A minibinder against a bacterial DUF3052 domain-containing protein

The starting design was a 63-residue minibinder that laid its second and third helices across a mostly loop-built surface of the target, a bacterial DUF3052 domain-containing protein. All structures and changes in binding described here were computed, not measured.

Target sequence: MTQTGYSGRPLSRKLGLKPGMTCWRAEMPEDIADLLNAQEPGQLVMASPTPMLDCAHVFVREKDVLSLHLADLRDLLAPDGMIWVSWPKKSSKMPTTVTEDVIRDICLPMGLVDVKVCAVDTVWSGLKLVIRKEKRAEQKEKLAVQASRSAGNQSGQSNGR

Starting design: MIELSLEEARRIRRSPVFSKLGAFAEVIEEALRRGEALTLVPRAKEKLDFLMAYYEAKYRAAQ

This is the structural model for those sequences.
């Protein structure tokens, strides 16, 4: 039997990973991380969430954990950034309180919207979340204000001249 | 592609917030070790500039 299964797109392309993206991962299985690092070596994997983040990918089994991640990430995401949520497929038989409907119930009030579904591997589903288009200008302003705060909030510099 | 000169890389390396830069810190240190300028796609350069401004502001506020 010959090996003929090279026709599928790499997972990195399915997830929309591109060179120069800042990326943060929560609980990503090591085999998935190794695969994505090999497929898109130009991504910049951060040790912790940073402001202006291009991509977060969170692996969750519990809805309370998901809710905390989304709350933290929502304020840090670049206006055109993405959050991938991965949760166990039913076929994996791994216990979970996370479903696609649960993800929507949590993310929609935060101004996030789901735009794409993807199987990450045989265990994990993935759902891509982005900031609603009409809220992106507000996000850009919020991040810009935080970055410029030192220039406008600098006190204690002597100007007795 | 945007070139980050060795001079700029050294300036960033000396910032008190350099360790906050995650993978940017790793690629900048590699560029400095090799003595080669770092080439970044424009979005990565914008991100680096933003993070430097952001973390330096937080550093000054904490002093």

On binder helix 2, Ala23 rested against target Leu44 and Val45, and Phe24 against target Thr22 and Leu44. On helix 3, Arg43 formed salt bridges with target Asp54 and Asp80, and Lys47 with Asp54. Further along, binder Phe50, Leu51 and Tyr54 gathered around target Pro51.

1. The first candidate was Phe24Tyr/Ala57Asn. Phe24 lay against target Thr22 and Leu44, while Ala57, on helix 3, grazed target Ala147. With both swapped in, the design ended up a stronger predicted binder and became the working design. Tyr24 additionally reached target Met46, and the Asn57 amide hydrogen-bonded to the backbone of target Gln146, Ala147 and Ser148. Either replacement could have supplied the gain.

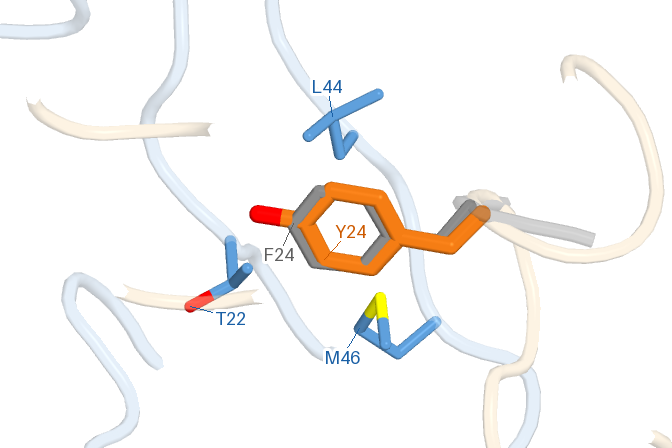
Phe24Tyr is shown with the old side chain in gray, the new one in orange, and target Thr22, Leu44 and Met46 in blue. Throughout, dashed lines are the polar contacts of just the one model drawn; the description keeps to bonds found in a majority of the models.

2. Val41Met changed a binder loop residue that brushed target Pro19 and Gly20. Bearing it, the binder was predicted to bind less strongly, so Val41 stayed. Methionine settled against Pro19, but distant binder Asn57 lost its hydrogen bond to target Gln146, suggesting that the longer side chain shifted the binder.

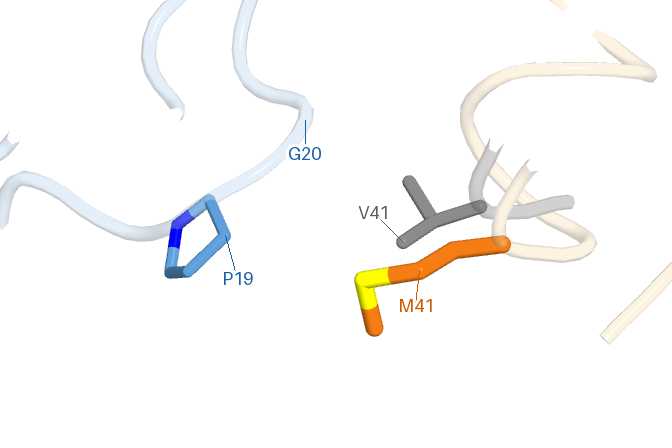
Val41Met is shown with target Pro19 and Gly20.

3. The binder was altered by Ala23Pro, where helix 2 met target Leu44 and Val45. Its modelled grip stayed about as it was, and Ala23 was kept. Proline added contact with target Met46 while binder Tyr24 came away from target Thr22, perhaps an even trade.

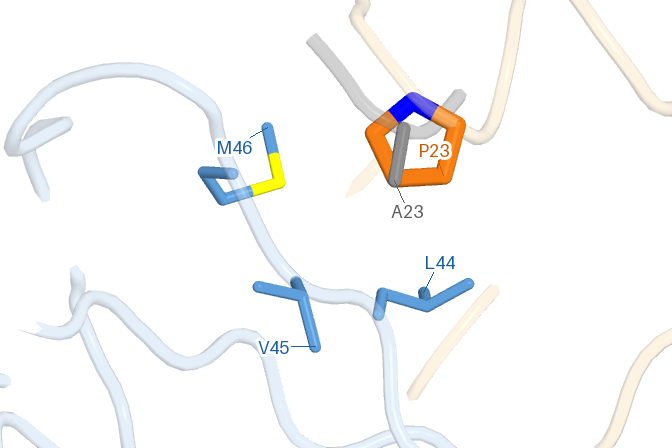
Ala23Pro is shown with target Leu44, Val45 and Met46.

4. Val27Arg replaced a helix 2 residue that had no consistent contact with the target. Predicted affinity was higher than the working design's, and the replacement was carried forward. Arginine lay against target Leu44, so its length may have let it reach a surface that valine could not.

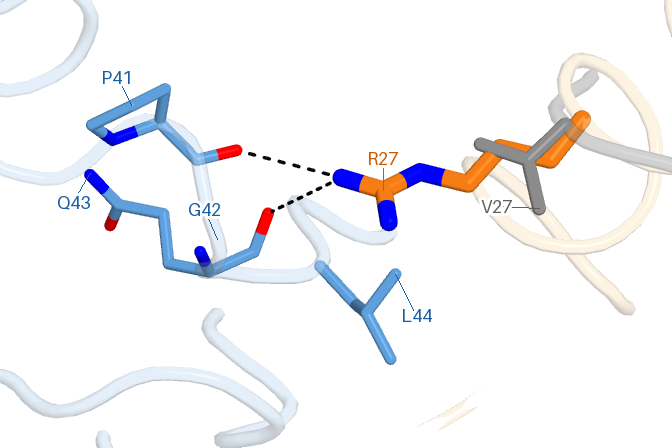
Val27Arg is shown with target Pro41, Gly42, Gln43 and Leu44.

5. Leu51Tyr put an aromatic ring where helix 3 rested on target Pro51. With it swapped in, the design ended up a far weaker predicted binder, and Leu51 stayed. Tyrosine touched target Met46 and hydrogen-bonded to target Thr22, Thr50 and the backbone of Pro51 and Met52. However, binder Asn57 lost its bonds to target Gln146 and Ala147. Accommodating the rigid ring may have displaced the end of the helix.

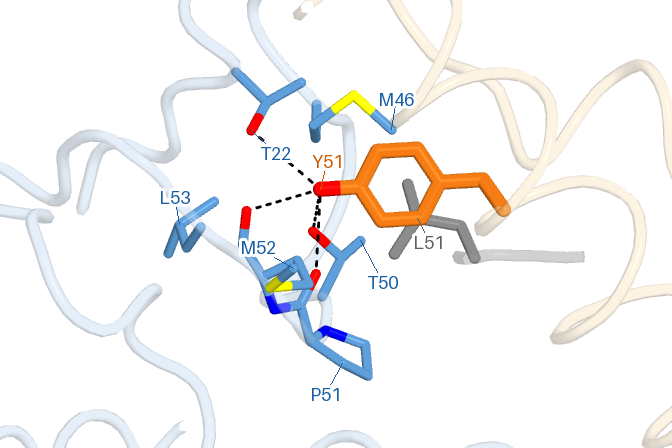
Leu51Tyr is shown with target Thr22, Met46, Thr50, Pro51 and Met52.

6. Arg27Asn/Tyr55Phe changed the arginine lying on target Leu44 and a helix 3 tyrosine that skimmed target Pro49, Thr50 and Pro51. Bearing both, the binder had about the same computed binding strength, and neither was adopted. Asn27 only grazed Leu44, while Phe55 sat against Thr50. The effects may have cancelled, or both been small.

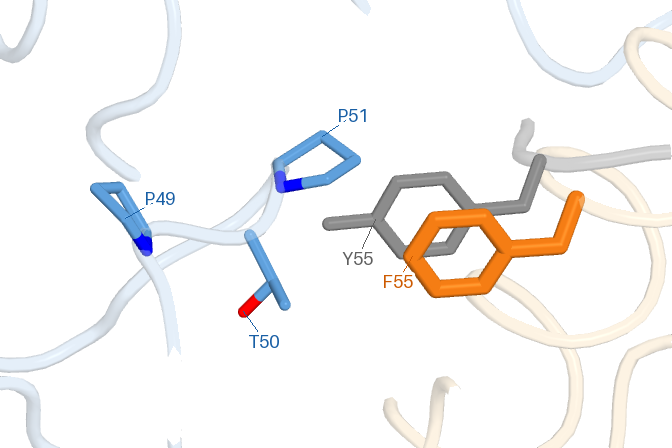
Tyr55Phe is shown with target Pro49, Thr50 and Pro51.

7. The binder was altered by Leu21Val, at a loop position in glancing contact with target Met46. Its predicted grip was essentially unchanged, and Leu21 remained. Valine met Met46 just as lightly, so there was probably little packing to lose.

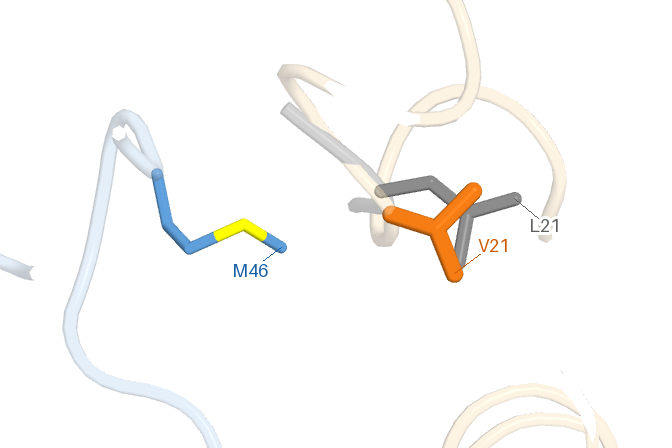
Leu21Val is shown with target Met46.

8. Arg27Pro removed the long helix 2 side chain resting on target Leu44. Computed affinity was similar to that of the working design, which kept Arg27. Proline made no lasting target contact and tends to strain helices, so the contact with Leu44 appeared dispensable and an incomplete explanation of arginine's earlier gain.

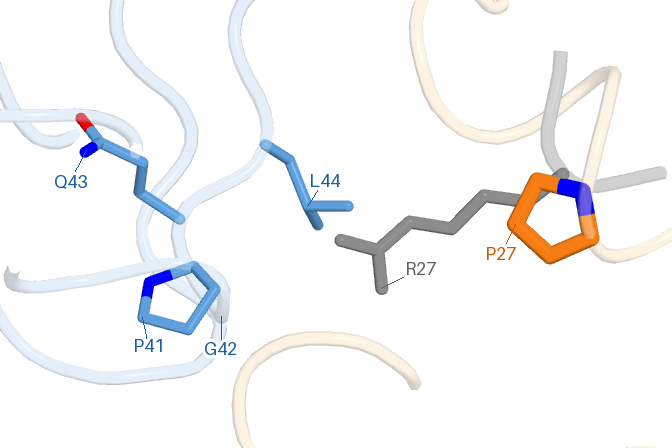
Arg27Pro is shown with target Pro41, Gly42, Gln43 and Leu44.

9. In Leu21His/Phe50Tyr, the loop leucine had brushed target Met46, and the helix 3 phenylalanine had nestled among target Pro51, Met52, Leu143 and Ala147. Swapping in the pair gave a far weaker predicted binder, which was set aside. His21 made no steady contact, Tyr50 traded packing against Leu143 for a hydrogen bond to its backbone, and binder Asn57 lost its bond to target Gln146. A hydroxyl may suit that nonpolar patch poorly, though neither replacement was tested alone.

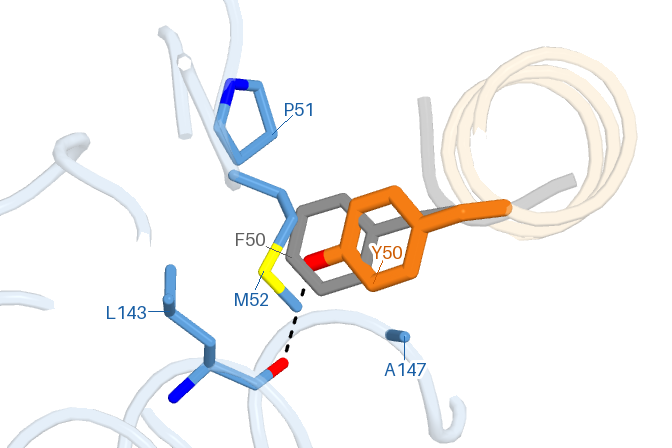
Phe50Tyr is shown with target Pro51, Met52, Leu143 and Ala147.

10. Ala44Gly removed a helix 3 methyl group that lightly touched target Gly20 and Leu44. Bearing it, the binder was predicted to bind far less strongly, and Ala44 stayed. The candidate could not be placed reliably on the target. Such light contacts hardly explained the loss; glycine's flexibility may have destabilized the helix carrying binder Arg43 and Lys47.

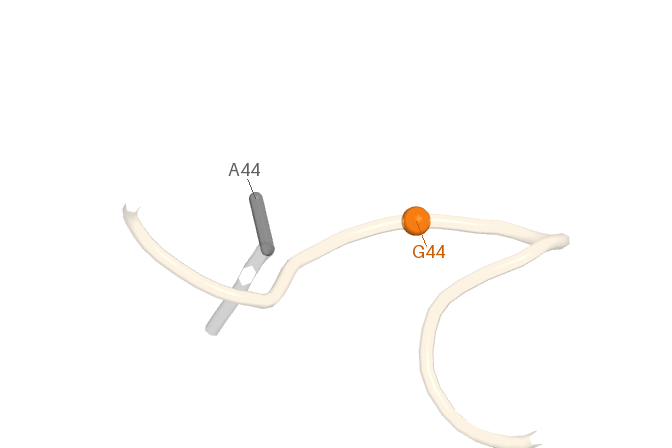
Ala44Gly is shown with the old binder laid onto the new pose, where no target residue is close enough to draw.

11. The binder was altered by Phe50Trp/Leu51Val. Both original residues leaned on target Pro51, and Phe50 also on target Met52, Leu143 and Ala147. The modelled grip was greatly loosened, and the pair was dropped. No dependable bound arrangement emerged. Tryptophan may have been too bulky, or the short, branched valine ill suited to the helix, but their effects could not be separated.

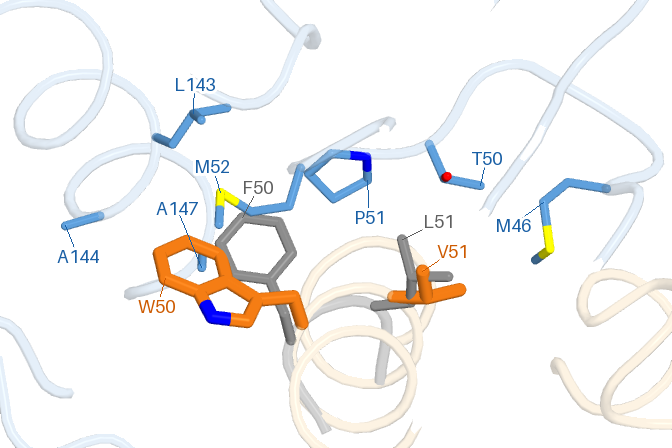
Phe50Trp/Leu51Val is shown with target residues including Pro51, Met52, Leu143 and Ala147.

12. Lys47Arg changed a helix 3 lysine that lay against target Thr22 and Met52, hydrogen-bonded to the Met52 backbone and paired with target Asp54. Predicted affinity was far higher, and this candidate became the working design. Arginine kept the Met52 packing and formed salt bridges with both target Asp54 and Asp80, probably because its broad guanidinium group could span them. Elsewhere, binder Tyr24 gained a hydrogen bond to target Thr22, and binder Val41 and Arg43 settled against target Pro19 and Met21, respectively.

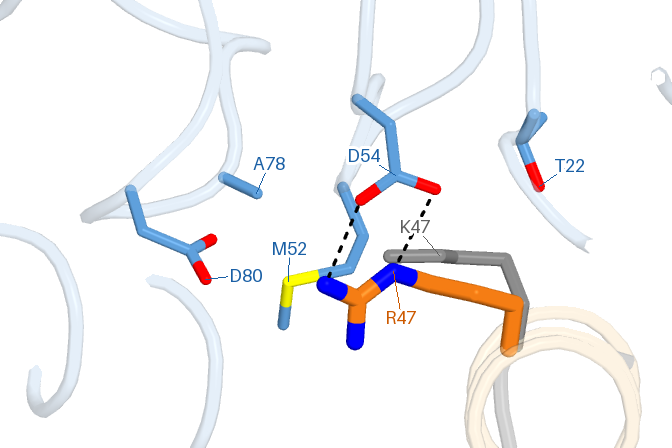
Lys47Arg is shown with target Thr22, Met52, Asp54, Ala78 and Asp80.

13. Tyr24Ser/Asn57Leu replaced the ring contacting target Thr22, Leu44 and Met46, and the amide bonded to the backbone of target Gln146 and Ser148. With these swapped in, the design ended up a weaker predicted binder and was not kept. Both new side chains only skimmed the target, and binder Ala23 and Arg27 lost contacts too. New contacts from binder Lys20 and Leu21 apparently could not offset the lost packing and hydrogen bonds, though each replacement's share was unclear.

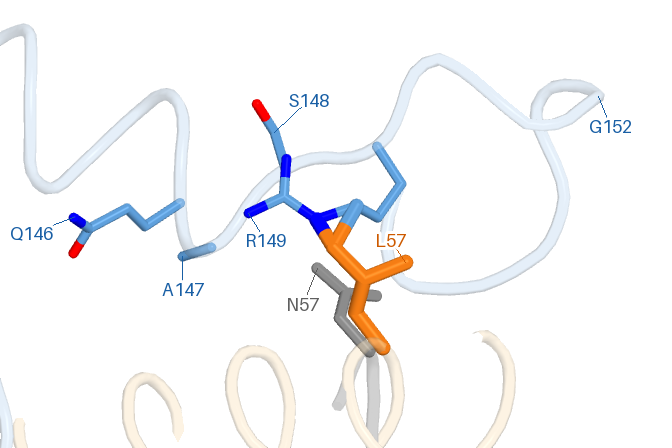
Asn57Leu is shown with target Gln146, Ala147, Ser148 and Arg149.

14. Ala23Lys/Leu51His changed binder residues resting on target Leu44 and Pro51, respectively. Bearing both, the binder was expected to bind less strongly, and neither was retained. Lys23 still met Leu44, and His51 lay against target Thr50 and Pro51, bonding to the latter's backbone, but binder Arg27 lost its hold. As with tyrosine, a ring at position 51 may have fitted poorly, although the lysine could also have been responsible.

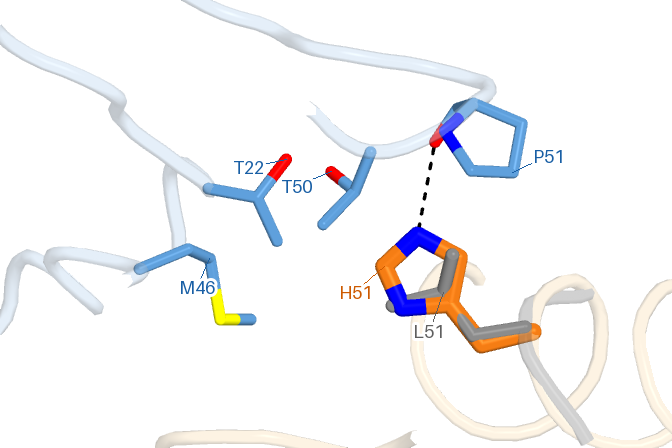
Leu51His is shown with target Thr22, Met46, Thr50 and Pro51.

15. The binder was altered by Leu51Arg, again at the contact with target Pro51. Its computed grip stayed much the same, and Leu51 remained. Arginine reached target Thr22 and bonded to the backbone of target Pro51 and Met52. Binder Tyr55 gained a hydrogen bond to target Thr50, while binder Tyr24 lost its packing against Thr22. A flexible chain may fit here more easily than a ring.

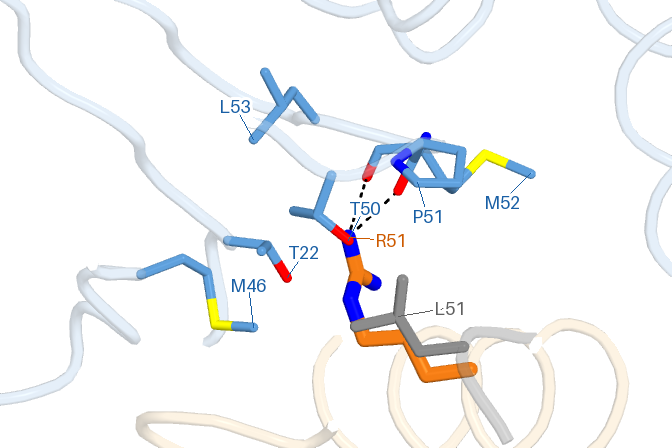
Leu51Arg is shown with target Thr22, Met46, Thr50, Pro51 and Met52.

16. Val41Thr introduced a hydroxyl where the binder loop sat against target Pro19. Predicted affinity was similar to that of the working design, which kept Val41. Threonine touched both target Pro19 and Gly20, and its valine-like shape probably let it fit with little disturbance.

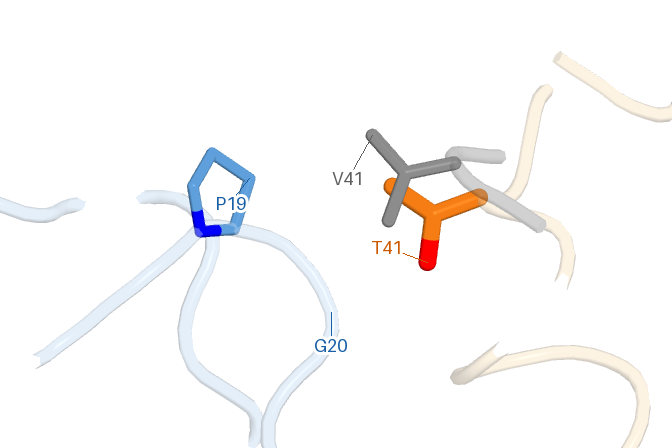
Val41Thr is shown with target Pro19 and Gly20.

17. Arg27Val restored the starting residue in place of an arginine that by now lay on target Leu44 and hydrogen-bonded to the backbone of target Pro41 and Gln43. With valine swapped in, predicted binding ended up much like the working design's, and Arg27 stayed. Valine scarcely reached Leu44. The contacts did not explain why the earlier gain was not reversed; Arg47 may have made this position less important.

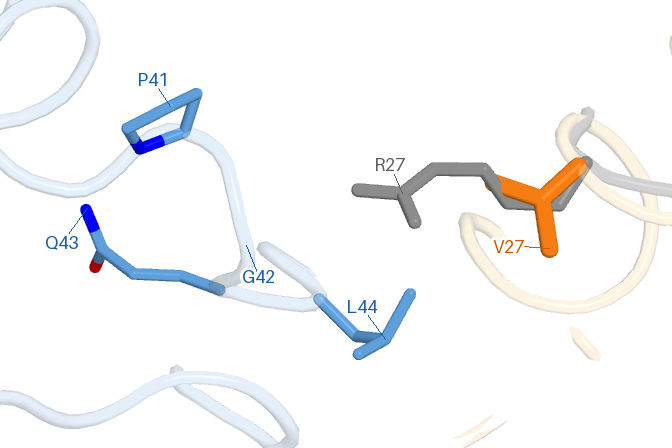
Arg27Val is shown with target Pro41, Gly42, Gln43 and Leu44.

18. Arg47Tyr/Ala53Leu changed helix 3 where the arginine engaged target Met52, Asp54 and Asp80 and the alanine sat against target Ala147. Bearing the pair, the binder was predicted to bind far less strongly, and the working design stood. The candidate had no trustworthy placement on the target. Losing the salt bridges was a plausible cause, though leucine may also have crowded Ala147.

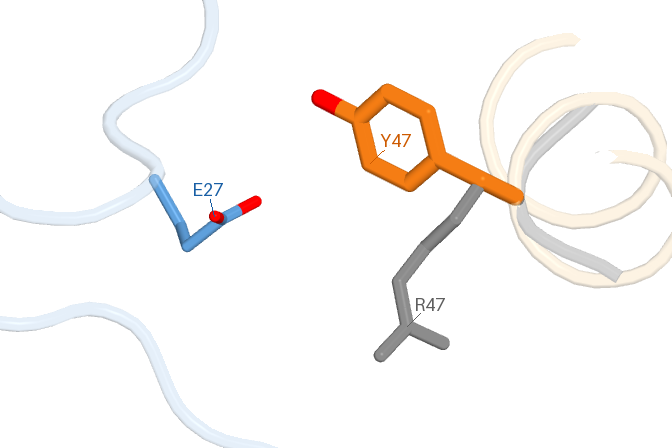
Arg47Tyr is shown with target Glu27, with the old binder laid onto the new pose.

The best design overall was candidate 12, which carried Phe24Tyr/Val27Arg/Lys47Arg/Ala57Asn. It was predicted to bind far better than the starting design, and its interface was modelled with confidence.

Final design: MIELSLEEARRIRRSPVFSKLGAYAERIEEALRRGEALTLVPRAKERLDFLMAYYENKYRAAQ

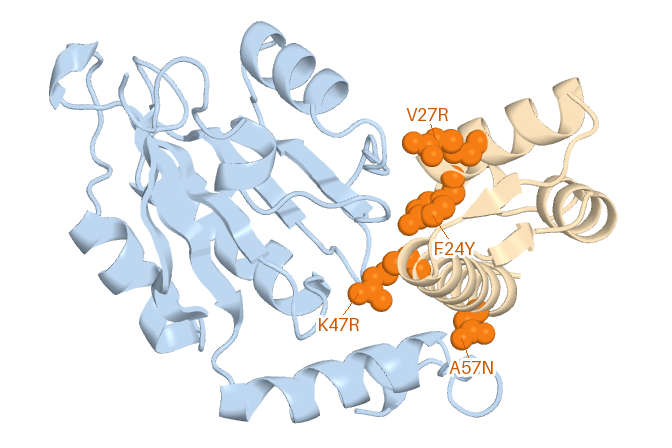
The final complex is shown with the target in pale blue, the binder in pale orange, and side chains that differ from the start as orange spheres.

The predictions favored arginines at binder positions 43 and 47, facing target Asp54 and Asp80, with Arg47 giving the clearest single gain. They also favored retaining binder Phe50, Leu51 and Tyr54 around target Pro51, with small, helix-forming alanines at 44 and 53, although positions 43 and 54 were never varied and 50 and 53 never alone. Binder Tyr24, over target Thr22, Leu44 and Met46, and Asn57, bonding to the target backbone near Gln146, were supported as a pair.

Binder position 27 was permissive, and position 41 suited a valine-sized side chain better than methionine. The predictions argued strongly against glycine at 44 and tyrosine at 51 and, on paired evidence only, against enlarging Phe50 or removing the charge at 47. Added hydrogen bonds did not ensure better predicted binding, particularly when established contacts were lost elsewhere.